Side-chain edits in a nanobody designed against a WGR domain-containing protein

The target was a WGR domain-containing protein from Bradyrhizobium valentinum.

Target sequence: MRSADVQEGFYYEKANRRGWLRLAVKVRGDTVTYIDFTGIGECTGFGRWAQRRLTLAEARAEFPREVAKISEQIAIVSAKAEATNFRARHS

Starting nanobody, numbered sequentially along the chain: QVQLVESGGGLVQPGGRLRLSCAASGFSDFILKMQWYRQSPGTERELVAAIYLYVLTTDYGDSVKGRFTISRDNAKTTVYLEMNSLKPEDTATYYCSAIDLNGQYWGRGTQVTVSS

All structures and binding changes described here were computed, and none was measured.

The first step made the binder edits Y54D/G103A, and the binding outlook was likely negative. In CDR2, Y54 had rested against target G9 and L23, whereas D54 hydrogen-bonded to target S71 and the pose shifted. In CDR3, A103 was as peripheral as the glycine had been. The binder gained some contacts elsewhere, but these may not have repaid the loss of aromatic packing.

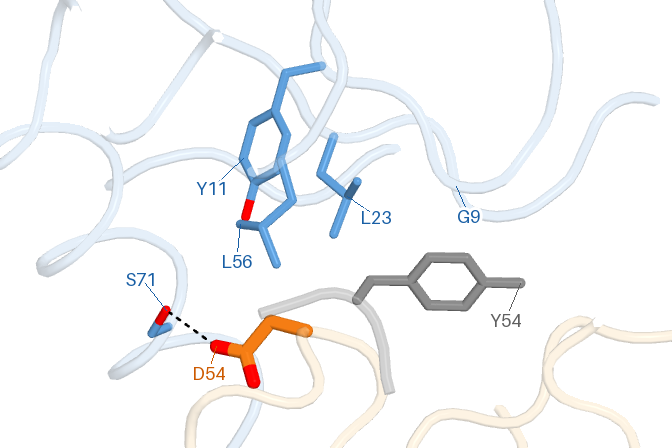
Y54D with target G9, Y11, L23 and S71, with the old side chain gray, the new one orange and target residues blue. Here and below, any dashes link polar atoms that lie close in one sampled model; the description keeps to bonds found in a majority of the models.

With L56G/T57I in CDR2, the binder was predicted to hold the target more loosely. Binder L56 had packed against the target's own L56, which glycine only grazed, and I57 remained at the margin near target R60 and S71. The salt bridge from binder D29 to target K26 also disappeared. Either loss could have contributed, and the starting design remained the parent sequence.

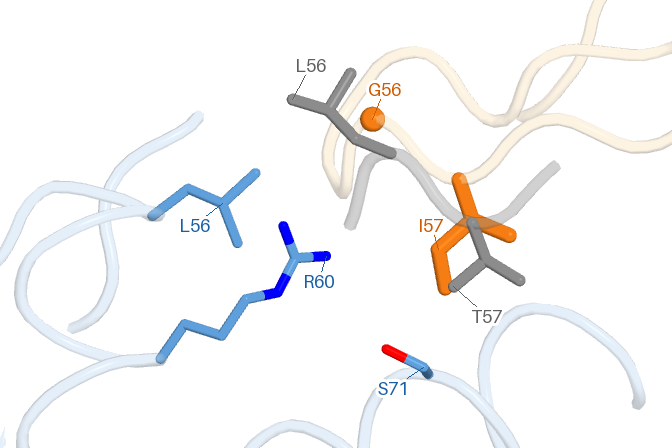
L56G/T57I with target L56, R60 and S71.

The computed outcome of S28E/Y52L/Q104N was a complex of about unchanged stability. In CDR1, E28 gave up the backbone hydrogen bond that S28 had made with target K26, while N104 in CDR3 added a hydrogen bond to target E82. L52 covered target I74 and A75 as tyrosine had, suggesting that an aliphatic side chain could serve there. Gains and losses may have cancelled, and the edits were not kept.

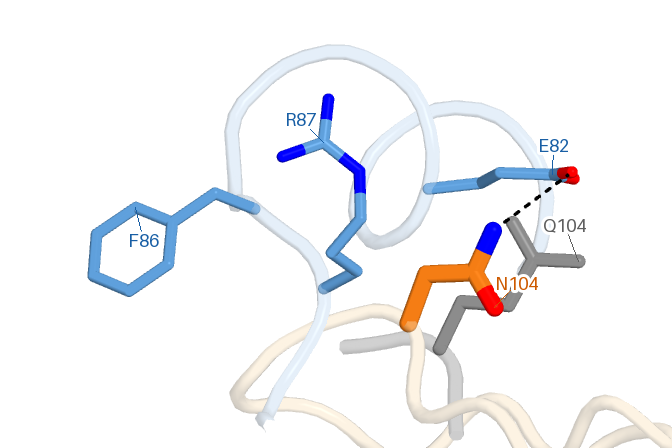
Q104N with target E82, F86 and R87.

F30Y/L32N, both in CDR1, was predicted to disfavor complex formation strongly. Binder F30 had lain against V25 on a target strand, and L32 against V77 on a target helix. The variant had no reliable placement, so its contacts could not be read. Both edits brought polar groups to nonpolar contacts, where shedding water is costly without a hydrogen-bonding partner.

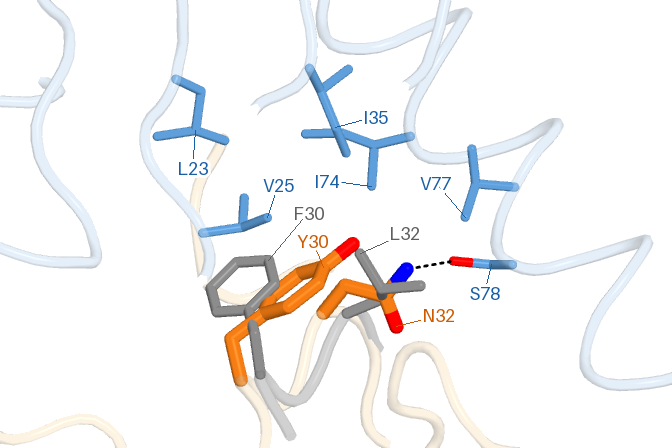
F30Y/L32N with target L23, V25, I74 and V77.

For F30Y/I99N/N102Y, the predicted outlook was strongly negative, again without a credible binding mode. In CDR3, I99 had packed along the target helix at S78 and E82, while N102 had made no lasting contact. The recurrence of F30Y cast suspicion on its added hydroxyl, although replacing the nonpolar I99 with an amide was an equally plausible cause.

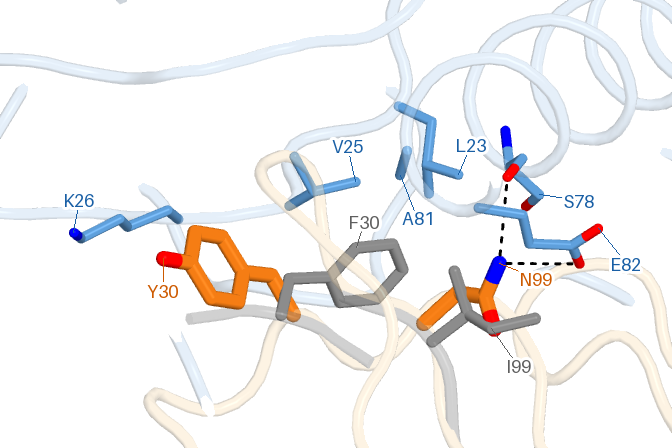
F30Y/I99N with target V25, S78, A81 and E82.

Once T57I/L101R/Q104N was introduced, the binder was expected to bind more tightly, and this variant became the parent sequence. I57 stayed marginal, and R101 packed against target I40 as leucine had, presumably through its aliphatic stem. Where Q104 had packed only on target E82, N104 also reached N85 and formed backbone-to-backbone hydrogen bonds with T84 and F86. The binder's N-terminal Q1 and V2 engaged target R89, and an unfavorable approach of binder R45 to that arginine vanished, as did the D29 salt bridge. Backbone pairing offered a plausible explanation, but Q104N had brought no net gain in the third step and could not be credited alone.

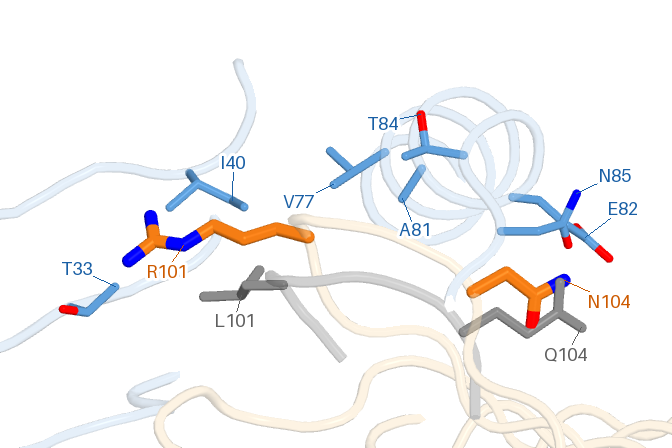
Q104N/L101R with target I40, E82, T84 and N85.

Y54M/G103Y/N104D greatly destabilized the modelled complex, and no dependable pose emerged. In the parent sequence, Y54 contacted target G9, L23 and V25 and made a backbone hydrogen bond with Y11. Methionine removed the flat ring from this site, tyrosine added bulk to a CDR3 turn that only skirted the target, and D104 would have placed a negative charge beside target E82. Any of these could have been responsible.

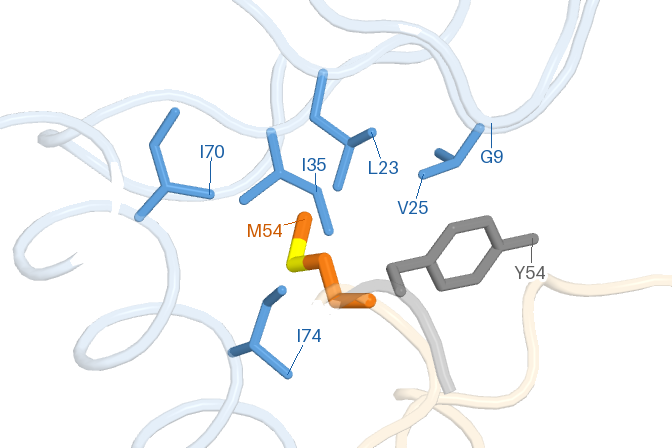
Y54M laid onto the parent pose, with target G9, L23, V25 and I74.

L32G/Y105L likely disfavored complex formation by a wide margin, and the binder could not be placed with confidence. L32 had packed against target I74 and V77, and Y105 in CDR3 against target F86. Glycine would have vacated the first contact and leucine would have removed a ring from the second, so lost packing was a reasonable inference.

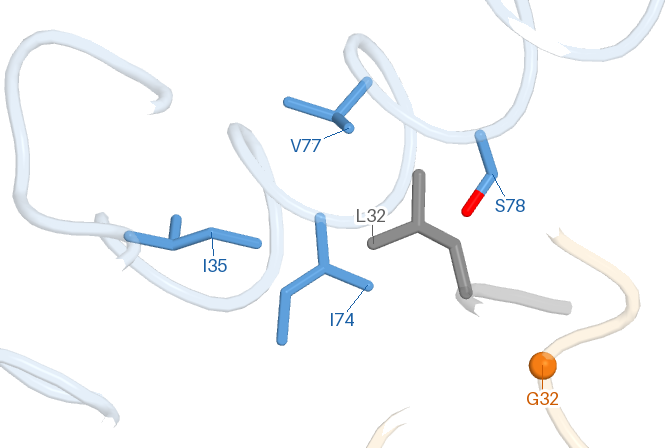
L32G with target I35, I74, V77 and S78.

The binding outlook for Y52H/L56Y was likely negative. Binder Y56 still packed on target L56, but H52 no longer held the contact that tyrosine had made with target I74 and A75. Binder N104 gained a backbone hydrogen bond with target A81, while Q1 lost its hydrogen bond to target R89. Since leucine had preserved the packing at position 52, histidine was perhaps too polar for this patch.

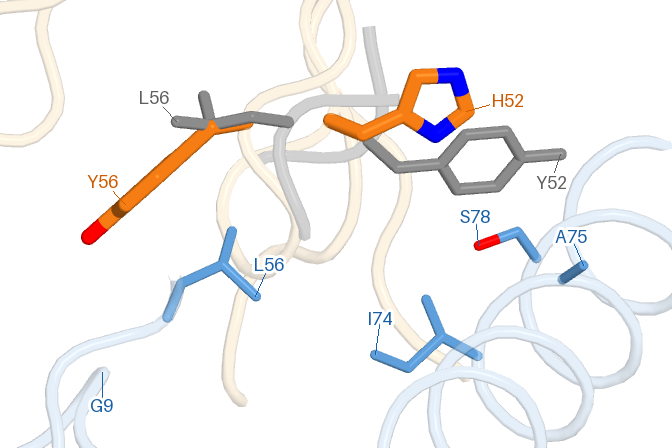
L56Y/Y52H with target L56, I74 and A75.

With S28W/I57W/N102G, predicted binding became much looser and the binder moved to a different pose. W28 made no consistent contact. W57 packed on target K26, whereas isoleucine had sat near R60 and S71, and G102 paired with the backbone of target G9, whereas asparagine had skirted A81, T84 and F86. The N-terminal contacts with target R89 were lost. Although all three positions had been peripheral, editing them together apparently disrupted the overall fit.

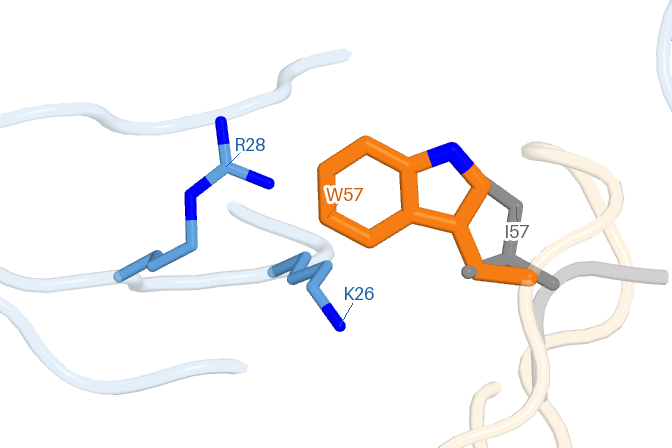
I57W with target K26 and R28, the parent binder laid onto the new pose.

The computed outcome of L32F/R101E was a severely destabilized complex with no trustworthy pose. Phenylalanine retained the nonpolar character of L32, but its ring may have crowded target I74 and V77. Glutamate reversed the charge of a side chain that had packed on target I40. Asparagine, glycine and phenylalanine at position 32 had now each accompanied a large predicted loss, hinting at a close fit for leucine, though none was tested alone.

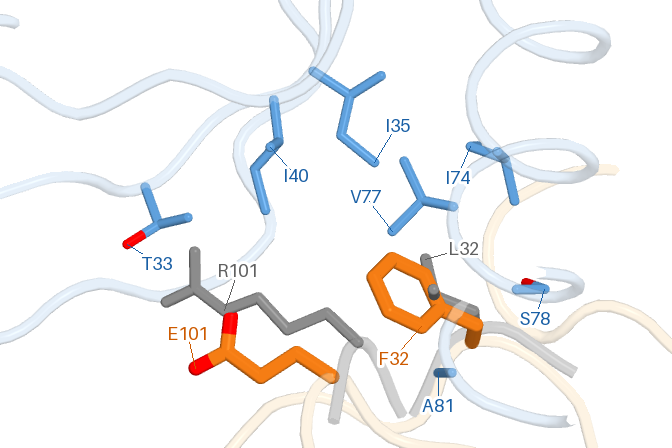
L32F/R101E with target I40, I74 and V77.

K33E/Y54N was predicted to work heavily against complex formation, and its pose was unresolved. Binder K33 in CDR1 had formed a salt bridge with target E82, so glutamate would have turned attraction into repulsion. Asparagine also removed the ring that had covered target G9, L23 and V25. Either edit offered a sufficient chemical explanation.

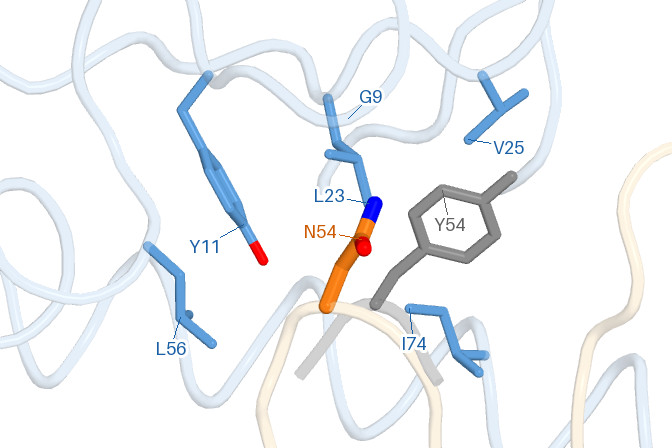
Y54N laid onto the parent pose, with target G9, Y11, L23 and V25.

For F30Y/Y54F/R101N, the modelled outlook was sharply negative, with no convincing placement of the binder. F30 had packed on target V25 and I40, and R101 on I40, so both an added hydroxyl and a shortened polar side chain fell on the same nonpolar patch. Y54F kept its ring and lost only the hydroxyl. Every variant containing F30Y had fared this poorly, making it a suspect, albeit an unproven one.

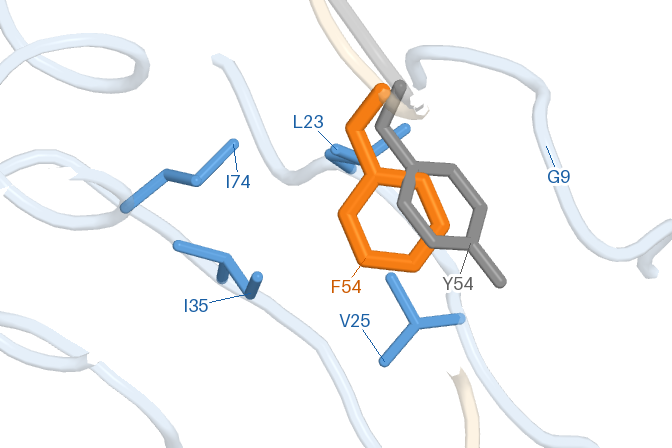
Y54F laid onto the parent pose, with target G9, L23 and V25.

Once Y54F/L56G was in place, the binder was predicted to bind more tightly, and it became the new parent sequence. F54 kept the packing on target G9 and V25 but not the contacts with L23 and Y11, and G56 made no stable contact. Binder I99 gained packing on target A81, while V55 lost target S71 and Q1 lost its hydrogen bond to target R89. These contacts did not readily explain the gain. Each edit had earlier appeared in a less favorable variant, so their effects probably depended on the surrounding sequence.

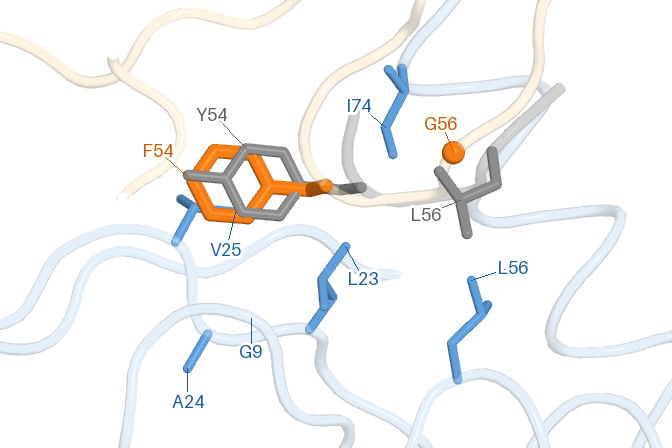
Y54F/L56G with target G9, L23, V25 and L56.

V55S/I99R/R101G markedly destabilized the predicted complex and left the pose uncertain. Binder V55 had packed on target I74, I99 on S78, A81 and E82, and R101 on I40. Serine and glycine would have stripped away packing surface. Arginine might in principle have paired with target E82, but was possibly too long and polar for the space that isoleucine filled.

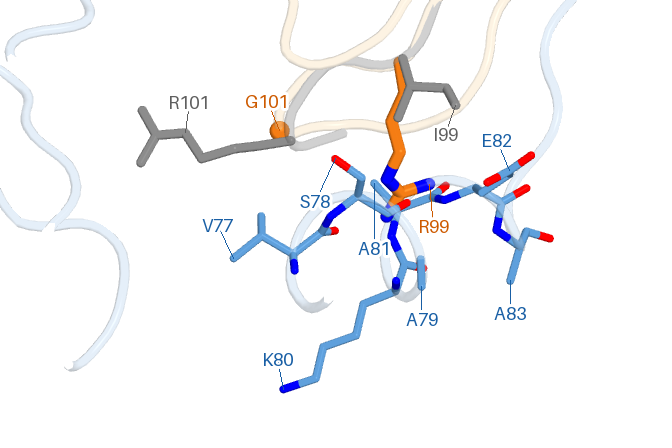
I99R/R101G laid onto the parent pose, with target S78, A81 and E82.

I99V/R101T/G103H likely disfavored complex formation strongly. V99 still packed on target S78 and E82 but no longer on A81, T101 retained contact with target I40, and H103 packed on target T84, which glycine had only brushed. Binder N104 gained a backbone hydrogen bond with target A81, and Q35 lost its hydrogen bond to target E82. Shorter side chains at 99 and 101 may have loosened the fit, but these modest changes did not account for so large a decline.

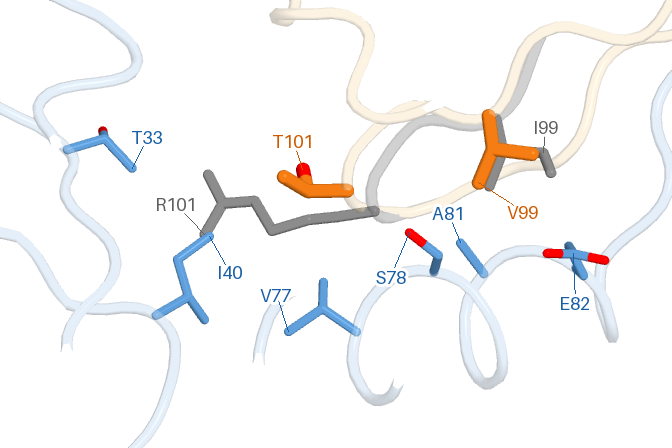
I99V/R101T with target I40, S78, A81 and E82.

The best design overall was therefore that of the fourteenth step, carrying Y54F/L56G/T57I/L101R/Q104N. Its predicted binding was far better than that of the starting design, and its modelled interface was of moderate confidence.

Final sequence: QVQLVESGGGLVQPGGRLRLSCAASGFSDFILKMQWYRQSPGTERELVAAIYLFVGITDYGDSVKGRFTISRDNAKTTVYLEMNSLKPEDTATYYCSAIDRNGNYWGRGTQVTVSS

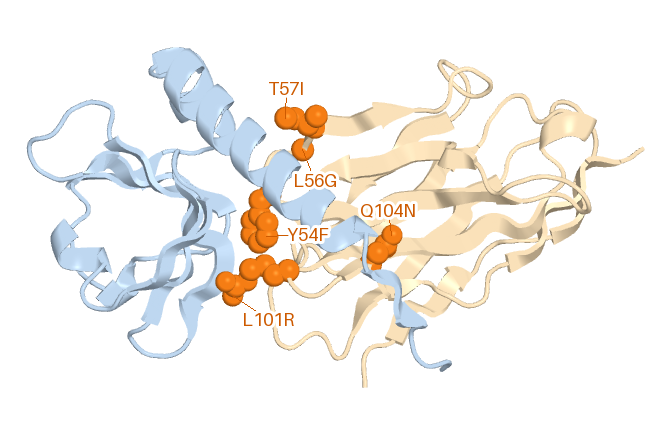
The whole final complex, with the target pale blue, the binder pale orange and the side chains that differ from the start as orange spheres.

Taken together, the predictions favored nonpolar side chains of matched size against the target's strands and helix, although the edits always came in groups and each preference remained an inference. On the strands, these were binder F30 against target V25, T33 and I40, an aromatic ring at 54 against G9 and V25, and arginine or leucine at 101 against I40. On the helix, they were binder L32 against target V77, tyrosine or possibly leucine at 52 against I74 and A75, V55 against I74, and I99 against S78, A81 and E82. Position 56 could do without a side chain, at least alongside F54.

The favored polar contacts centered on target E82, met by binder K33 and Q35, and on the target's C-terminal segment. There, binder N104 and framework W106 paired with the backbone from T84 to A88, binder Y105 packed on F86, and binder V2 paired with R89. The predictions argued against tyrosine at 30, resizing L32, polar or smaller residues at 99, removing the ring at 54, short or acidic side chains at 101, and negative charge near target E82.